An arginine sits on a helical stretch of our target, with a leucine next door and an aspartate one turn back, so positive charge, a greasy patch and negative charge lie close together. The protein is an antibiotic biosynthesis monooxygenase from Planctomycetota.

Here is the target: MICLTILLTAKNEADVPRLRDLLAEAMRSSRAEPGCLRFDVYHSTAEPRRFTLVEHWADQAAVDAHRLAAAYTTIYKPQVMPLVDREGHPATLLE

And here is our starting minibinder, 65 residues forming two helices and a tail: SDEEFRRLFEKRFIQFLQYVRRNNFSPEQAEKAFRAFWENFIEVYEERLEREREESGGGSGSSSQ

That arginine is the target's R67, and its neighbours are L68 and D64. Every structure and every effect on binding we discuss is a computer's prediction, with nothing measured. Each round mutates the binder and compares it with the best design so far, which we call the reference.

## Round 1

We begin with Y19H in the first helix, and G61P and Q65N in the tail. The starting design has no reliable pose, so we cannot say what the old residues touch.

The trio is predicted to stabilize the complex, and it becomes our reference. H19 rests against target A70 and T74 and hydrogen-bonds to T74, while P61 and N65 find no lasting partner. A histidine ring suits a threonine, which offers both a methyl and a hydroxyl, though we cannot separate the three mutations.

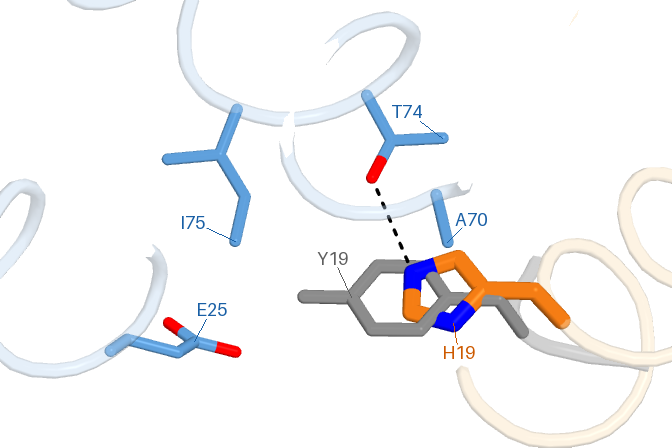
Y19H beside target E25, A70, T74 and I75, with the old side chain gray, the new one orange and target residues blue. Here and below, any dashes link polar atoms that lie close in one sampled model; the description keeps to bonds found in a majority of the models.

## Round 2

Next come A33N, A36Q and F41Y in the second helix. A33 lies against target T74, A36 against T73 and K77, and F41 against L68.

We'd expect this variant to bind more weakly than the reference. It has no dependable pose, so there are no new contacts to inspect. Both alanines become longer and polar, which may crowd a close approach.

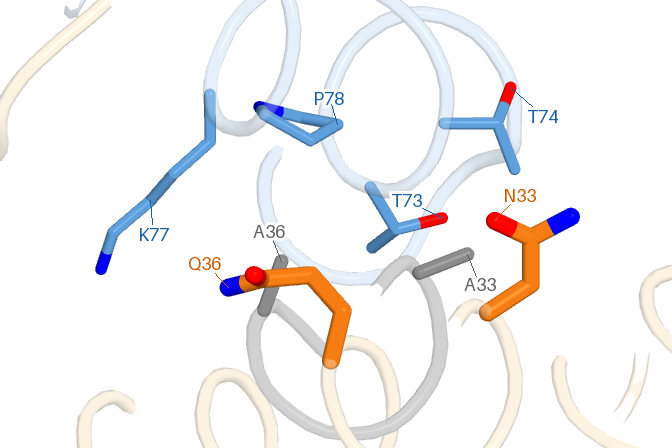
A36Q and A33N near target T73, T74, K77 and P78.

## Round 3

Now we try F37L, F41L, V44L and E47M. Both phenylalanines touch target L68, and F37 also reaches T73. V44 sits against target D64 and R67, and E47 forms a salt bridge with R67.

When these go in, predicted binding weakens and the pose becomes uncertain. Methionine cannot replace a salt bridge, and three packing residues change shape at once, so several causes are plausible.

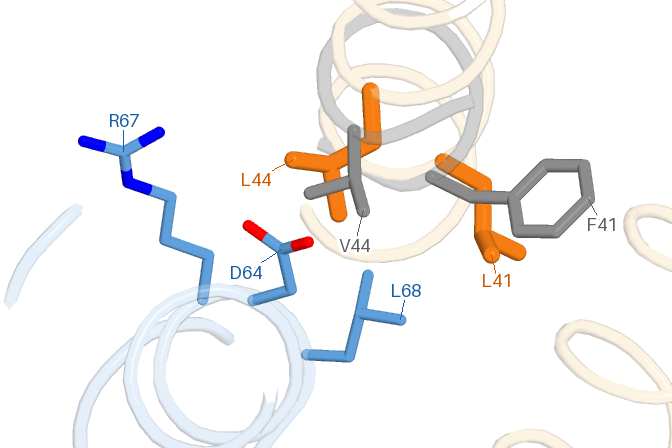
V44L and F41L with target D64, R67 and L68.

## Round 4

This round pairs F37V with E43D. F37 spans target L68 and T73, while E43 pairs with two positive target residues, R67 and K77.

Together they produce a computed loss in binding, with no trustworthy pose. Each keeps its general chemistry but shortens the side chain, so reach may matter here.

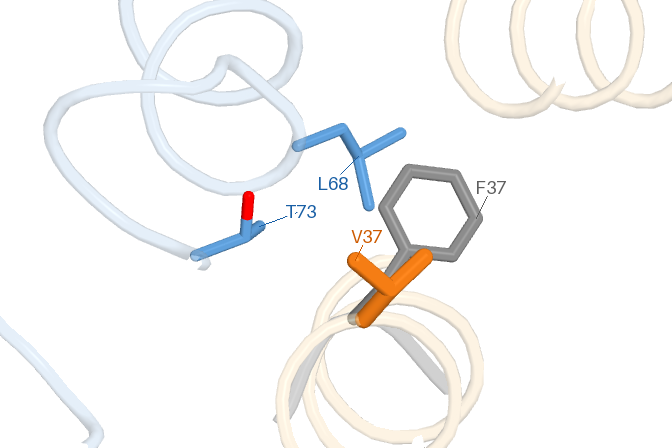
F37V beside target L68 and T73.

## Round 5

Consider A36D and R51Q. A36 nestles against target T73 and K77, and R51 lies along target Q60 while forming a salt bridge with D64.

The predicted direction for binding is sharply downward, and the binder has no settled position. An aspartate near a lysine sounds attractive, but it may be too large or too polar for this snug spot. Glutamine also gives up the charge that complements D64.

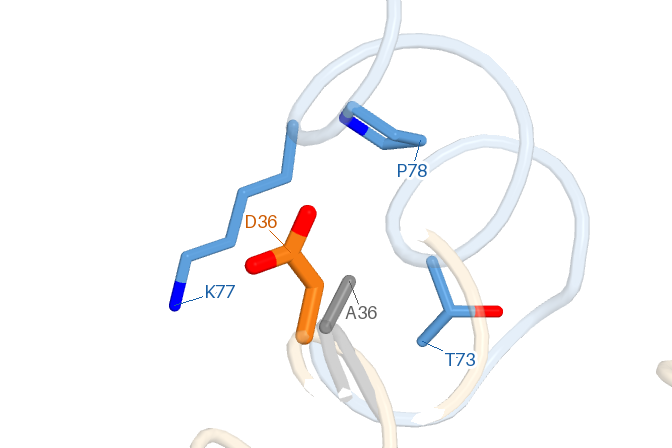
A36D among target T73, K77 and P78.

## Round 6

Here we make F41M and S64N. F41 leans on target L68, and S64, in the tail, has no regular partner.

Applied to this binder, the pair is predicted to be highly beneficial, and we carry both forward. M41 only grazes L68, N64 brushes target V63 and R67, and H19 loses its hydrogen bond to T74. These contacts hardly explain so large a gain, although shedding a rigid ring may let the helix settle better.

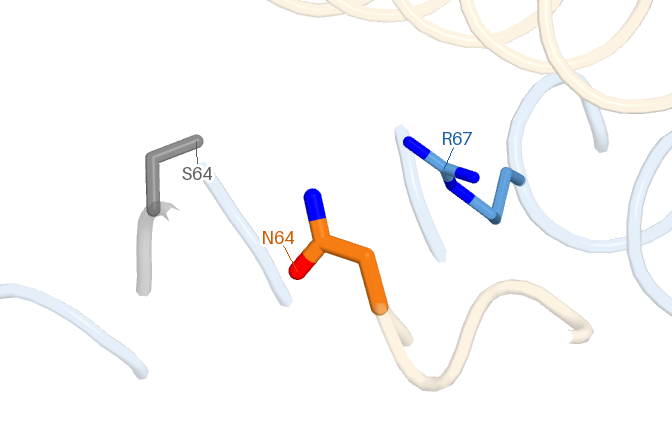
S64N near target R67, with the old binder laid onto the new pose.

## Round 7

We turn to L8Y, M41F and N65D. L8 packs against target D64, A65 and L68, and M41 skims L68. In this reference, N65 touches target L4 and hydrogen-bonds to E55, with a backbone hydrogen bond to R86.

The set strongly destabilizes the modelled complex. Y8 keeps only A65, F41 makes scant contact with L68, and D65 lets go of the target. The binder's R12 loses its hydrogen bond to the A65 backbone, and its E47 comes near the like-charged target D64. Plausibly, the rings disturb the seating while target E55 repels the new aspartate.

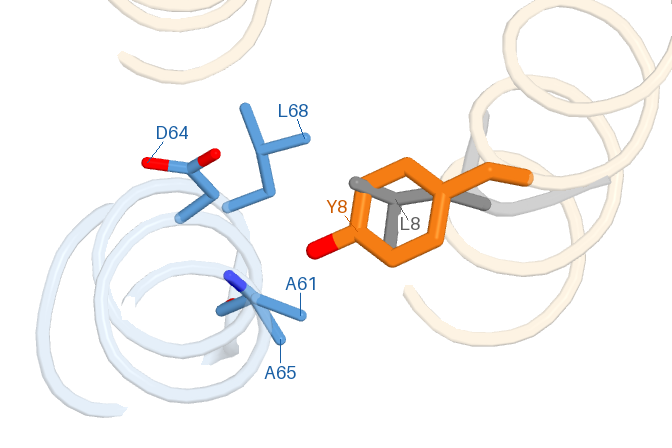
L8Y with target A61, D64, A65 and L68.

## Round 8

Our next mutations are E39M and S62P. E39 makes a salt bridge with target K77, and S62 lightly touches target Q60.

We'd expect binding far weaker than the reference's, and no clear pose emerges. Methionine removes a charge partner for the lysine, while a second consecutive proline may restrict the tail's path.

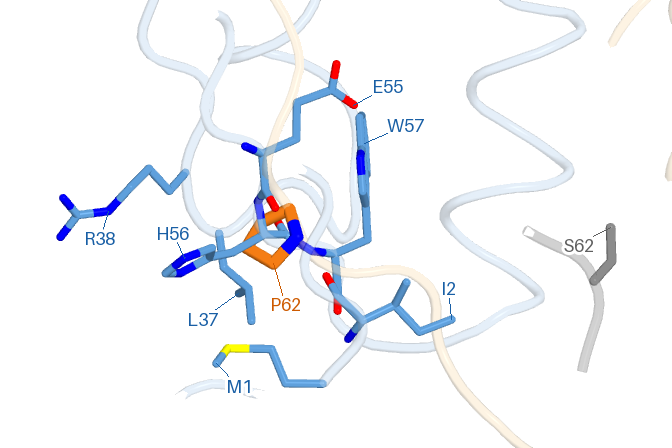
S62P with target residues including R38, E55, H56 and W57, the variant laid onto the earlier design's pose.

## Round 9

Now take F37T and S63H. F37 still covers target L68 and T73, and S63 rests on target P90.

With these introduced, predicted binding is greatly weakened and the placement is unreliable. Threonine offers much less nonpolar surface than phenylalanine, a likely cost, though the larger histidine may also contribute.

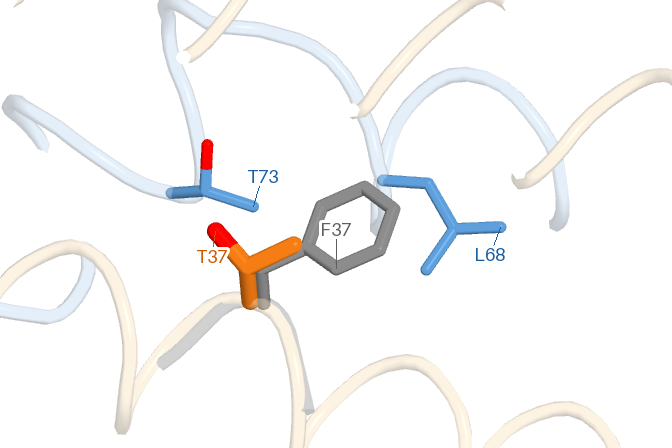
F37T next to target L68 and T73.

## Round 10

We try E43A with N65V. E43 is salt-bridged to target R67, and N65 has its contacts with target L4, E55 and R86.

The pair produces a large predicted loss in binding, leaving no well-defined pose. Neither new side chain can form a salt bridge or hydrogen bond, so two polar anchors probably disappear together.

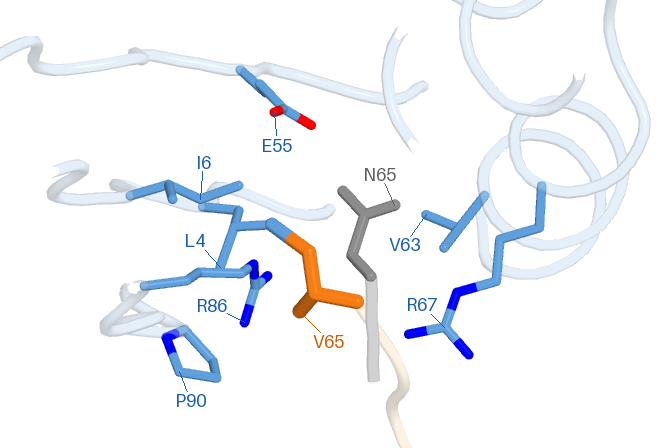
N65V amid target residues including L4, E55, R67 and R86.

## Round 11

Back in the first helix, we make L8Q and F16M. L8 lies across target D64, A65 and L68, and F16 presses on T74.

Computed binding heads steeply downward, again without a firm pose. A polar glutamine may be a poor match for the target's alanine and leucine, but we cannot isolate its effect from that of M16.

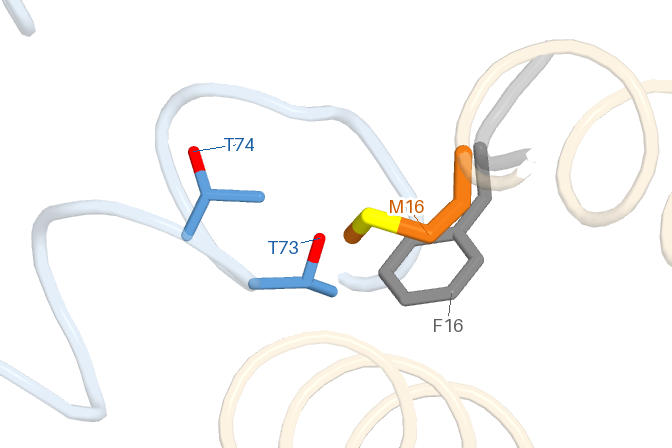
F16M by target T73 and T74, with the variant laid onto the earlier design's pose.

## Round 12

This round combines L8M, R12A, N24R and N40S. L8 touches target D64, A65 and L68, while R12 lies over A65, L68 and A69 and hydrogen-bonds to the A65 backbone. N24 has no stable contact. N40 packs against target Y72 and K77, hydrogen-bonding to K77 and the R67 backbone.

The combination is predicted to benefit binding, and all four enter the reference. M8 touches D64, A12 touches L68, and R24 stays free. S40 keeps the bond to the R67 backbone, and the binder's E39 now packs against K77. The mutated residues make fewer contacts, so the explanation is uncertain, but smaller side chains at 12 and 40 may ease the fit.

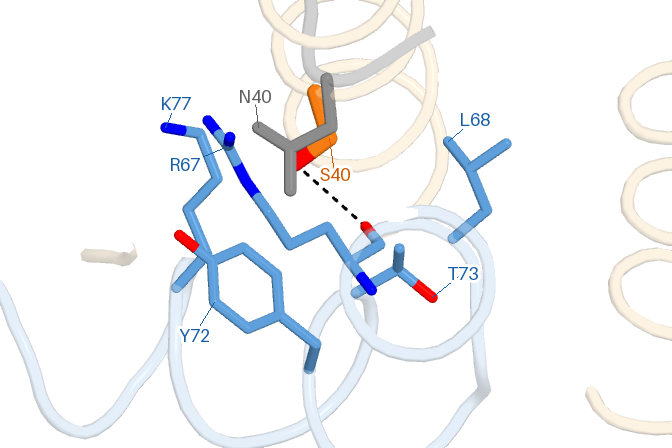
N40S with target R67, L68, Y72, T73 and K77.

## Round 13

Next are F16I and F37E. F16 sits on target T74, and F37 on L68 and T73.

These mutations destabilize the predicted complex. I16 shifts to target A70, and the binder's A36 loses touch with target P78. E37 keeps both neighbours and even adds a hydrogen bond to T73, but that may not repay the cost of putting a charge against a leucine.

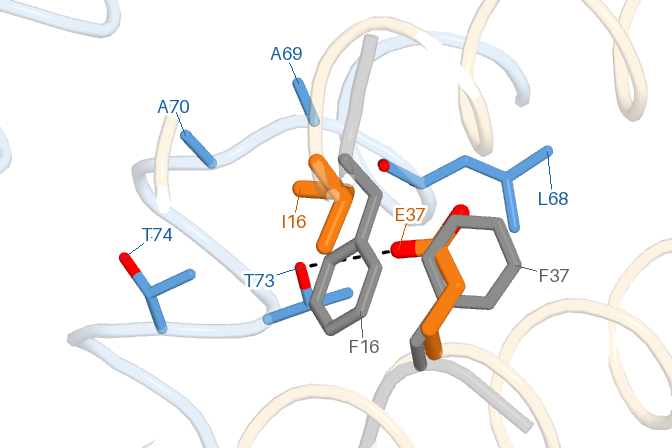
F37E and F16I with target L68, A69, A70, T73 and T74.

## Round 14

Now come M41A and S62A. M41 just reaches target L68, and S62 has no consistent contact in this reference.

We'd expect stronger binding from this variant, so it becomes the reference. A41 still only grazes L68 and A62 remains free, but the binder's R48 gains a salt bridge with target D64. Less bulk at 41 may let the helix adjust enough to make that pair.

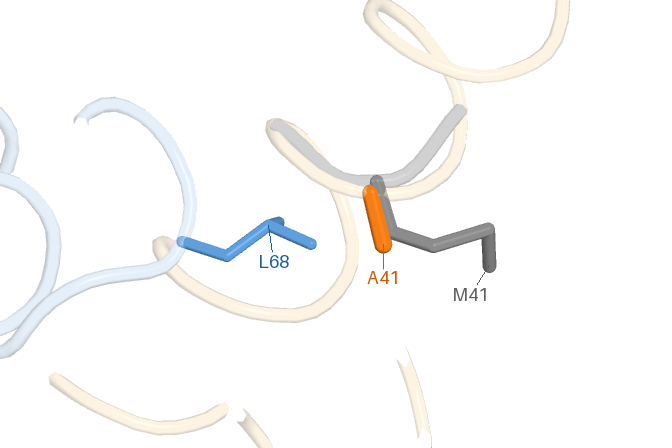
M41A beside target L68.

## Round 15

We follow with A41F and N64D. A41 has slight contact with target L68, and N64 with target R67 and R86.

When these are introduced, modelled binding weakens greatly. F41 gains no real hold on L68, and the binder's D64 only brushes target L4, V63 and R67. S40 picks up target Y72, but M8 loses L68 and R48 loses its salt bridge. The ring may be wedging the partners apart, though the new charge could share the blame.

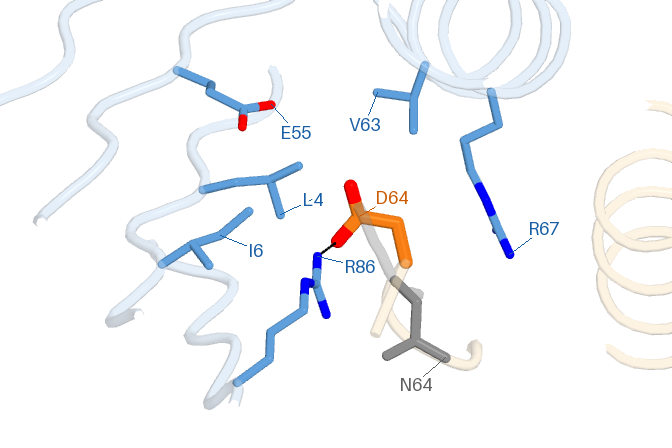
N64D near target L4, I6, E55, V63, R67 and R86.

## Round 16

Here the mutations are F16L and A33S. Both old residues pack against target T74.

They produce a predicted gain in binding, and we keep both. L16 lightly touches T73 and T74, while S33 maintains the packing on T74. Serine stays small, unlike the asparagine tried earlier, but the contacts give no clear reason for the gain.

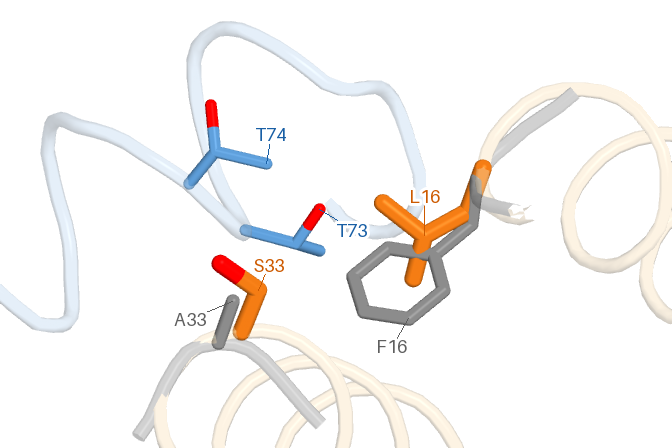
A33S and F16L with target T73 and T74.

## What the target asks for

The round 16 design is our overall best, with a confident modelled interface and far better predicted binding than the start.

Its sequence is: SDEEFRRMFEKAFIQLLQHVRRNRFSPEQAEKSFRAFWESAIEVYEERLEREREESGGGSPASNN

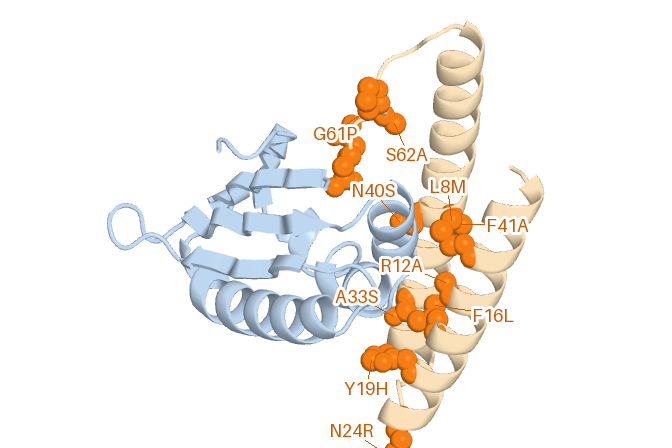
The whole final complex, target pale blue and binder pale orange, with side chains that differ from the start as orange spheres.

Because the mutations always come in groups, we read patterns rather than individual effects. The predictions favor a second helix with complementary charges: E43 and E47 for target R67, E43 and E39 toward K77, and R48 and R51 for D64. Every variant that shortens or neutralizes one of these fares worse.

They also favor nonpolar packing around target L68, supplied by M8, A12 and F37, with V44 against D64 and R67. Every replacement of F37 comes in a losing variant. Small side chains are preferred alongside: A36 against target T73, K77 and P78, S33 against T74, S40 bonding to the R67 backbone, and alanine at 41. The binder's H19 and F25 cover target A70 and T74.

The predictions argue against an aromatic ring at binder position 41, tyrosine or glutamine at 8, and anything larger and polar at 36. In the tail, they favor keeping the asparagines at 64 and 65 and avoiding aspartate there, although neither is among the final design's steady contacts.